# Designing a minibinder for HemW

The target is the heme chaperone HemW from Helicobacter: MILYLHIPFCDSKCGYCAFYSQTNQKHLFSPYIKALEIDLKYQLEYYSVKSIESVFIGGGTPNILDSKAYKQIFTLINPLLVSGAEVSIEANVNLISKSWCDDLVSLGANRLSVGVQSFYEDKLELLERKHKVKDIAKSLELASSFKNKSIDLIYDTALDSLARLKHELDCALQLDINHISCYSLSIDKDSSFGLKNANHKASLESQSSFIKQLLESYGAFQYEVSNFALPYKCKHNLAYWEGKDYLGVGASSVSKIDIKPNGASRLYASKDLSEYIKHPTKRVKEPLSEADLQTERLFLGLRSEVGVSTKDYSFKLLESLKDKIYIKGDHFFAKDLFLADEIALWLLRRS

The starting binder is: ESRREKVRQLVRLLMKNGPELDEDELEKYAQFLKKILDSDGDDDDDDDDDDDEEFRKQAKKLARAAKALAHIRHIEHQHRFF

Structure prediction before any mutation:
């Protein structure tokens, strides 16, 4: 089992965030954490979870909460962690402190993912970030108790050029990190960018191939669409692409649980923060057929080094895509991970 | 005949715009495909139309693809929200 914990609070609305949030939500921190504790305890008991292989604490800004807010969460989780379990938490640069990092590590966290997003002040301002470029290196120094650290970068913005992206990647590689995530700018209609005119996206072809080529020339390895190992691979992300069962807790969280012989279900927590706080354990269930699961394995497997089993696909069909896929052993893989969805859809229609 | 063209149009939209579609848009496409299937409205679609059977198979596949992509967008958004 892998575990996702959702923290919905931001210190400002992000121009690229897609989830519902309101600034000035401090009065909700304690009620939400109490609801989250109730939800977590209930779900772990209800599904008789015996072991947790990885934990990811994400969403808005997990370090907007004091480290003390996480004590009971880790008390519930720690007895169930397998040896070598990855426990990741996301953080904003401007809210990183040494004491917060040291406390989270002492509680059981062992991986930090930092939202940098750019090494240019104008691009940080476009992305509505509160920190300055100079704060980035300092934040990673303050986080030295975390042995595994990653940063997130955003590309395909109106301010990006190949020269600027090269500079950003050069800056990133000077940091004490062993993983890097690169995301194309995505605009949700409910986000700050979607509510304002969406002029922040680049109008030209995507810059993903340039980023991949440059990172690989620096020794990074693309092991799934957005993530590059230096050389650490995020265990939580790979587990999603493998199609493993996952438990999500928190507002707007999603779970996928396959309890035989009953079959698989997708479970949805309320997206409404007030409703979640009142009824934190309530879920809407969506049954998943074997056809649903087969389709998901195709789309999930092609997005990473996991790949897709050849057993359900004729050699003739796979051969017709030899310029787009390669076969290794009993699995096939996308040659270009950025085309994974297109390849999967093409195969699905013909299979 | 127009239903086949609608399915073909939806395939082009998913192939062309799939990476740019958010979770809610993909859920709406899945619902629209269900509506096309339900607009045949008749459990008697076995009224000897082999072309209608293939149309229904493709629409079901596209609905599952839209759901899978919506799920992937949800996973991706879990890592983009800070």
């Amino acid at each position: 089992m892998i575990l996702y914990l959702h923290i919905p609070f931001c210190d400002s609305k992000c121009g690229y965030c897609a989830f519902y949030s309101q600034t000035n939500q401090k009065h909700l921190f304690s009620p939400y954490i109490k609801a989250l504790e109730i939800d977590l305890k209930y779900q772990l008991e209800y599904y008789s979870v015996k072991s947790i292989e990885s934990v990811f604490i994400g969403g808005g800004t997990p370090n907007i909460l004091d480290s003390k807010a996480y004590k009971q969460i880790f008390t519930l989780i720690n007895p169930l962690l397998v040896s070598g379990a990855e426990v990741s938490i996301e953080a904003n640069v401007n809210l990183i402190s040494k004491s917060w990092c040291d406390d989270l590590v002492s509680l059981g966290a062992n991986r930090l993912s930092v939202g940098v997003q750019s090494f240019y002040e104008d691009k940080l301002e476009l992305l509505e970030r509160k920190h300055k470029v100079k704060d980035i290196a300092k934040s990673l120094e303050l986080a030295s108790s975390f042995k595994n650290k990653s940063i997130d970068l955003i590309y395909d913005t109106a301010l990006d050029s190949l020269a600027r992206l090269k500079h950003e990647l050069d800056c990133a590689l000077q940091l004490d990190i062993n993983h890097i995530s690169c995301y194309s700018l995505s605009i949700d209609k409910d986000s700050s960018f979607g509510l304002k005119n969406a002029n922040h996206k680049a109008s030209l072809e995507s810059q993903s191939s340039f980023i991949k080529q440059l990172l690989e020339s620096y020794g990074a390895f693309q092991y799934e669409v957005s993530n590059f190992a230096l050389p650490y691979k995020c265990k939580h992300n790979l587990a999603y692409w493998e199609g493993k069962d996952y438990l999500g807790v928190g507002a707007s969280s999603v779970s996928k649980i396959d309890i035989k012989p009953n079959g698989a279900s997708r479970l949805y927590a309320s997206k409404d923060l007030s409703e979640y706080i009142k009824h934190p354990t309530k879920r809407v269930k969506e049954p998943l057929s074997e056809a649903d699961l087969q389709t998901e394995r195709l789309f999930l497997g092609l997005r990473s080094e996991v790949g897709v089993s050849t057993k359900d696909y004729s050699f003739k069909l796979l051969e017709s895509l030899k310029d787009k896929i390669y076969i290794k052993g009993d699995h096939f893989f996308a040659k270009d991970l950025f085309l994974a969805d297109e390849i999967a859809l093409w195969l699905l229609r013909r299979s | 005949e127009s239903r086949r063209e609608k399915v073909r149009q939806l395939v082009r939209l998913l192939m062309k715009n799939g990476p740019e579609l958010d979770e809610d848009e993909l859920e709406k496409y899945a619902q629209f495909l269900k509506k096309i299937l339900d607009s045949d409205g008749d459990d008697d679609d076995d009224d000897d139309d082999d072309d209608d059977e293939e149309f229904r198979k493709q629409a079901k596949k596209l609905a599952r693809a839209a759901k899978a992509l919506a799920h992937i967008r949800h996973i991706e958004h879990q890592h983009r929200f800070f």

All structures and outcomes here are computed predictions, untested by experiment.

## Round 1

Problem: Describe how predicted affinity responds to A65->Q and L69->I in binder helix 3, with F81->Q in the tail.

Solution: Predicted affinity falls sharply. Q81 gains hydrogen bonds, including to target S113 and D152, but the binder shifts. Q65 leaves target F299 for L345 and L348, and I69 loses target D341. Position 65 may lack room for glutamine.

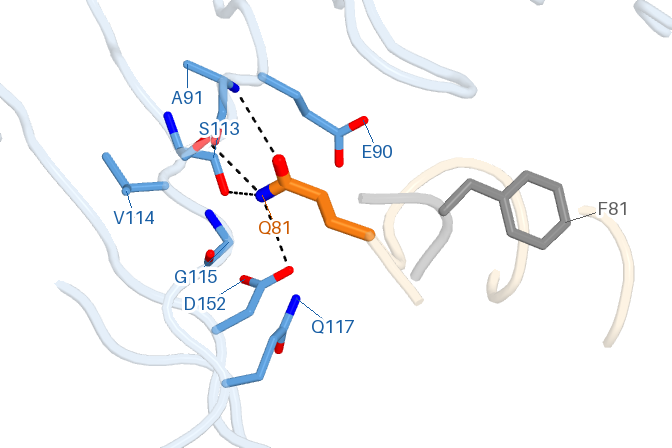
F81->Q near target E90, S113 and D152, with the old side chain gray, the new orange and target residues blue. The close-ups each come from a single predicted structure, whose polar contacts are dashed; the text follows the consensus of the predictions, so the two can differ.

## Round 2

Problem: Categorise the predicted effect of E25->Q in helix 2, with K67->A and A68->N in helix 3.

Solution: Strongly affinity-reducing, as modelled. Positions 25 and 67 lose their salt bridges to target K189 and E286. Polar N68 replaces alanine against target F299, plausibly a poor match for an aromatic surface.

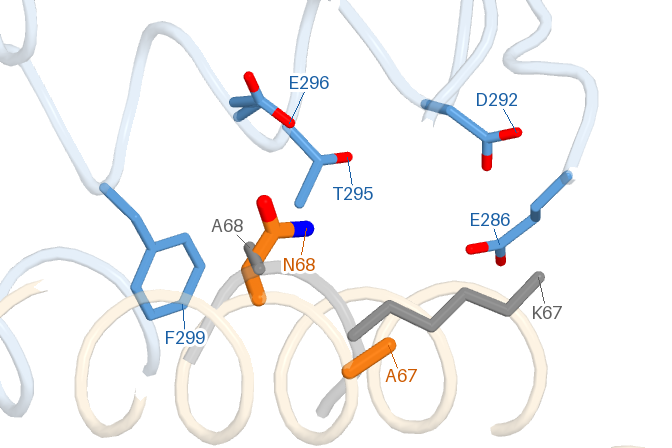
A68->N and K67->A near target E286, E296 and F299.

## Round 3

Problem: Would K61->N, H74->T and F82->W make a better or worse predicted binder?

Solution: A worse predicted binder. In helix 3, N61 hydrogen-bonds to the backbone of target L348 instead of S351, and T74 only grazes target V254. The bulkier terminal W82 moves from target G60 and E90 to C14, Y16 and I154.

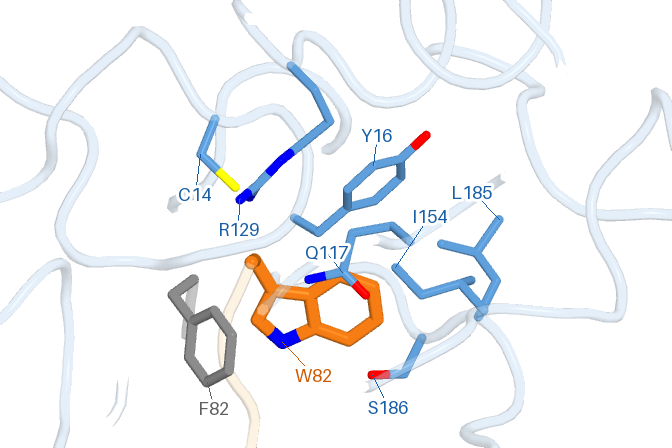
F82->W near target C14, Y16 and I154.

## Round 4

Problem: How does predicted affinity change with R64->M, H71->E and F81->Y?

Solution: Predicted affinity holds steady, so the incumbent stays. In helix 3, M64 loses a hydrogen bond to target T295, while E71 pairs with target R266 but approaches negative E296. Y81, unlike the loosely placed phenylalanine, hydrogen-bonds to the target backbone at S184 and S186. Gains and losses may cancel.

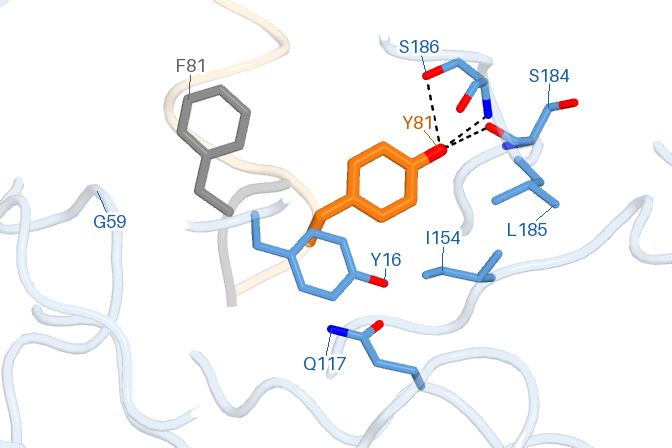
F81->Y near target Y16, S184 and S186.

## Round 5

Problem: Classify the predicted effect of V11->Q in helix 1 and I75->F in helix 3.

Solution: Affinity-enhancing in the prediction, and both mutations carry forward. Q11 rests against target R349, as valine did. F75 keeps target Y240 and W241 and adds N237, suggesting that a ring fills this aromatic patch better, though neither mutation is tested alone.

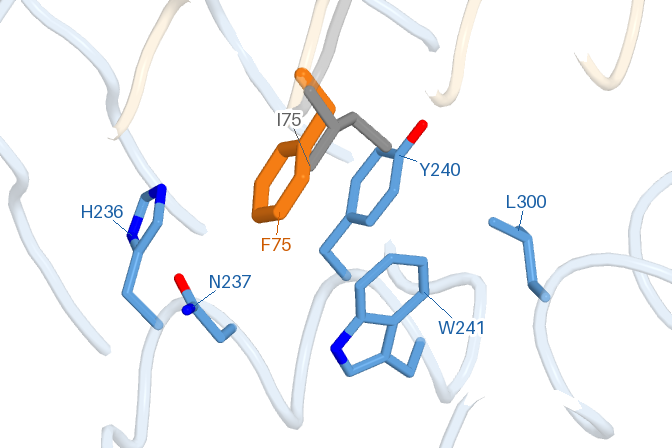
I75->F near target N237, Y240 and W241.

## Round 6

Problem: Could you assess the predicted binding after A65->G and K67->M?

Solution: Predicted binding stays comparable, and the incumbent remains. G65 loosens alanine's contact with target F299, and M67 gives up the salt bridge to target E286. Binder K34 takes over that pairing, perhaps compensating.

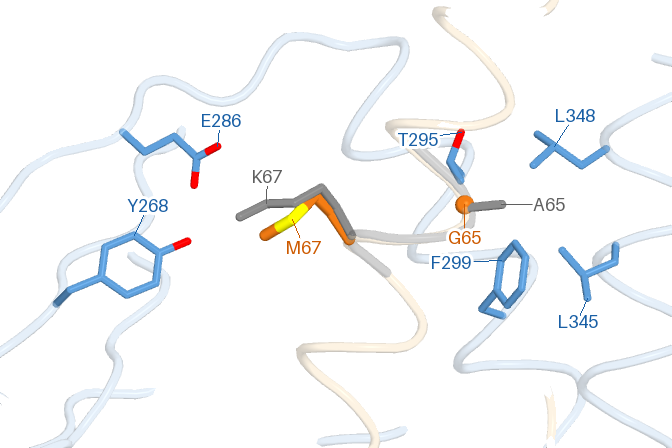
A65->G and K67->M near target E286 and F299.

## Round 7

Problem: Describe the change in predicted affinity from L14->T in helix 1, A65->G and F82->L.

Solution: Predicted affinity falls. T14 and G65 only brush target L345 and F299, respectively. L82 trades contact with target I154 for a backbone hydrogen bond to R129. Since round 6 tolerates G65, the other two mutations are likelier causes.

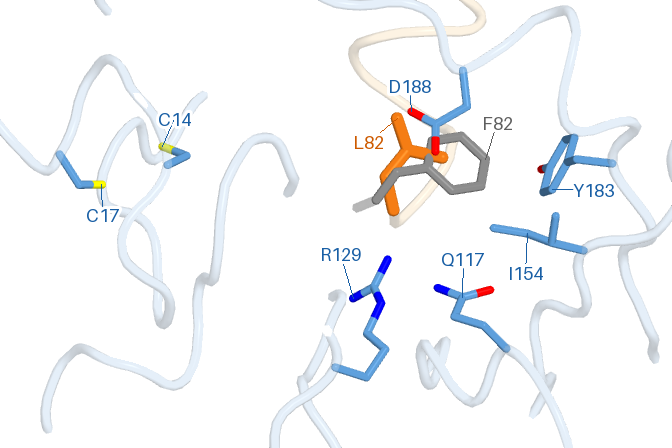
F82->L near target R129 and I154.

## Round 8

Problem: Categorise the predicted effect of Q58->W, A65->F and R73->H, all in helix 3.

Solution: Strongly affinity-reducing, as computed. W58 loses the hydrogen bond to target R349's backbone, and H73 loses the salt bridge to target D341. F65 lies against target E296, F299 and L300, and the binder shifts, as with Q65, again suggesting limited room.

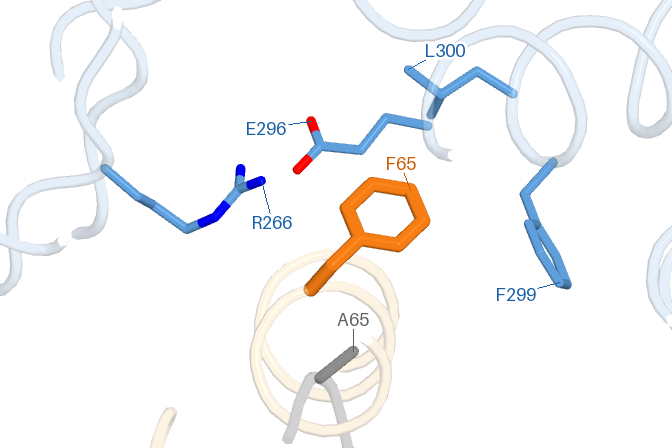
A65->F near target E296, F299 and L300, with the old binder superimposed on the new pose.

## Round 9

Problem: Is the binder predicted to be better or worse with D22->R, in a loop, and L69->E?

Solution: Worse, by prediction. R22 turns repulsion from target D188 into a salt bridge. However, E69 puts a negative charge where leucine meets target F299 and acidic D341, which probably outweighs that gain.

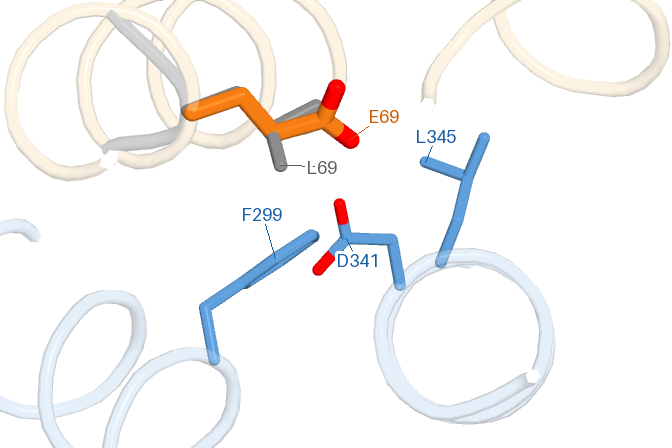
L69->E near target F299 and D341.

## Round 10

Problem: What happens to predicted affinity with L14->T, F75->Y and F82->H?

Solution: Predicted affinity falls. T14 still touches target L345. Y75 hydrogen-bonds to target N237 but loses W241, while H82 leaves target I154 and bonds through its backbone to R129. The new polar contacts may not repay the lost hydrophobic ones.

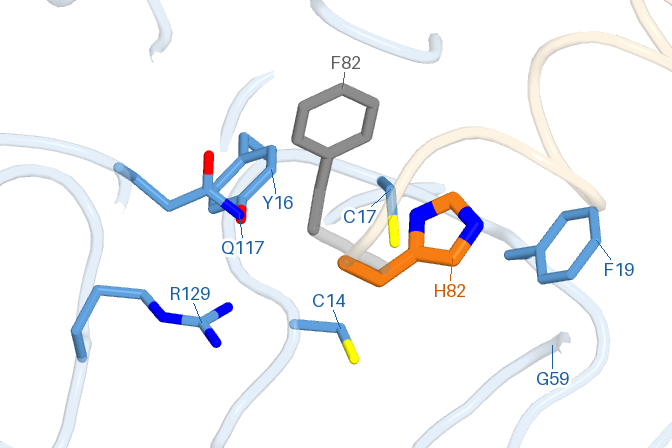
F82->H near target Y16 and R129.

## Round 11

Problem: Classify the predicted effect of Q58->N, K61->S and F75->W.

Solution: Affinity-neutral as modelled, leaving the incumbent in place. The shorter N58 and S61 lose hydrogen bonds to the target's C-terminal backbone, and W75 keeps target N237 and Y240 but not W241. New bonds from binder E25 and Q78 may compensate.

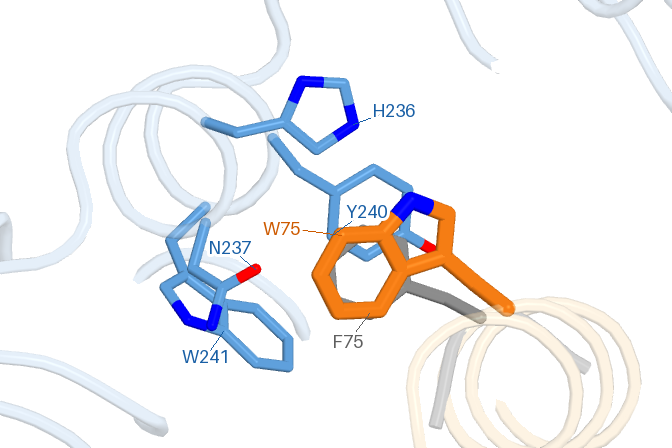
F75->W near target N237, Y240 and W241.

## Round 12

Problem: Could you assess the predicted binding after Q58->W, H77->T and R80->L, all in helix 3?

Solution: The predicted binder is worse. W58 again loses its hydrogen bond to target R349. T77 meets target C17, where histidine made little contact, and L80 adds target I154 to Y183. The binder shifts, costing Q11 its contact with R349.

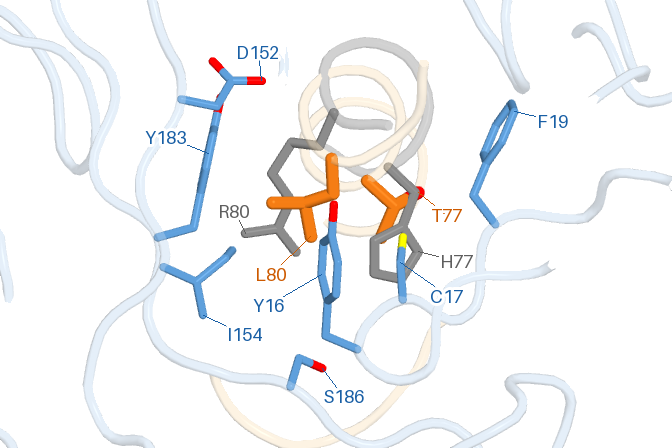
R80->L and H77->T near target C17, I154 and Y183.

## Round 13

Problem: Describe how predicted affinity responds to L14->W, I72->W and F82->M.

Solution: Predicted affinity falls sharply. In helix 3, isoleucine 72 nestles among target W241, F299, L300 and R303, whereas W72 loses F299 and L300, probably being too bulky. W14 retains target L345, and M82 exchanges target I154 for a backbone bond to R129.

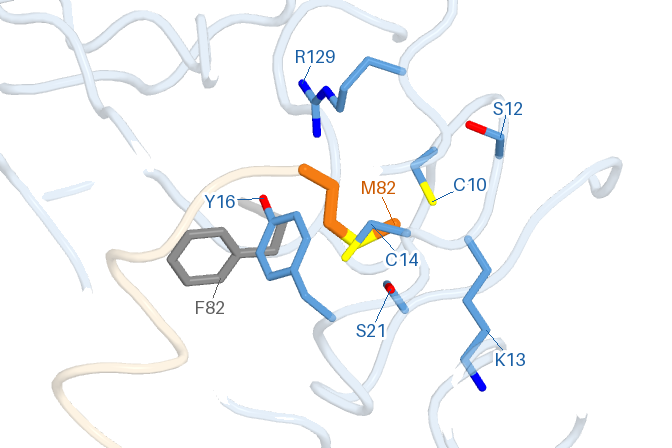
F82->M near target C14, Y16 and R129.

## Round 14

Problem: Categorise the predicted effect of L14->I and G18->I in helix 1, with H77->R.

Solution: Affinity-enhancing in the prediction, and all three carry forward. I14 loosens contact with target L345, but I18 reaches target D341 and E342, where glycine had no lasting contact. R77 lies against target F19 and pairs with D188, suiting both an aromatic and an acidic neighbour.

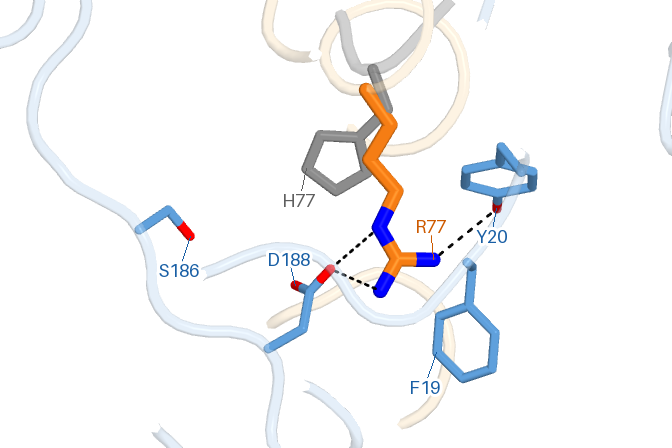
H77->R near target F19 and D188.

## Round 15

Problem: Would E23->I in helix 2 and R77->N make a better or worse predicted binder?

Solution: A worse predicted binder. Short, neutral N77 loses both target F19 and the D188 salt bridge. I23 makes no stable contact, but glutamate only grazed target K271, so losing arginine is the likelier cause.

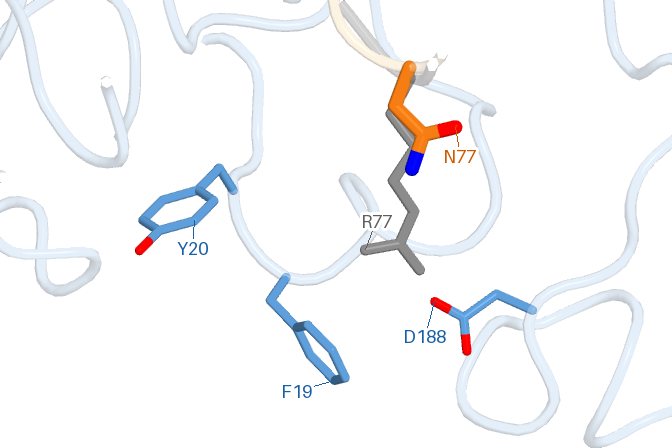
R77->N near target F19 and D188.

## What the predictions favor

The round 14 design is best overall, with far better predicted binding than the start and a confidently modelled interface. It carries V11->Q, L14->I, G18->I, I75->F and H77->R.

Its sequence is: ESRREKVRQLQRLIMKNIPELDEDELEKYAQFLKKILDSDGDDDDDDDDDDDEEFRKQAKKLARAAKALAHIRHFERQHRFF

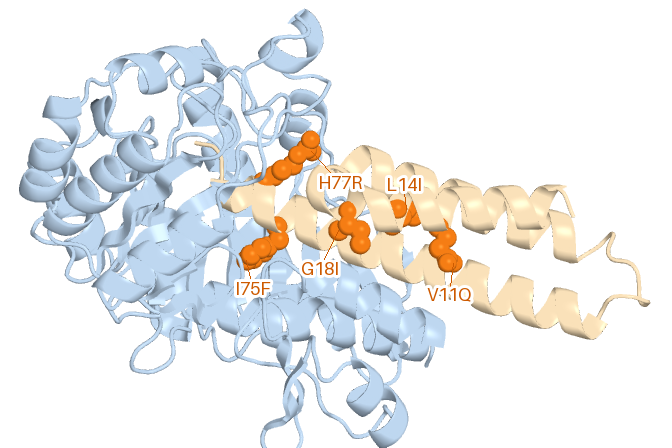
The final complex, with the target pale blue, the binder pale orange and side chains that differ from the start as orange spheres.

Helix 3 carries most of the interface. Since mutations come in groups, individual preferences are inferences. Around target F299, the predictions favor small residues at binder positions 65 and 68, leucine at 69 and isoleucine at 72. They favor phenylalanine at 75 against target Y240 and W241, and arginine at 77 beside target F19 and D188. Binder R73 and E76 complement target D341 and R303, while helix 1 contributes Q11 against target R349 and I18 against D341 and E342.

The predictions discourage bulk at binder positions 65 and 72, an acid at 69 and tryptophan at 58. Every design replacing binder F82 also fares worse, despite gaining a backbone bond to target R129. Extra hydrogen bonds do not guarantee better predicted binding, especially when the central packing suffers.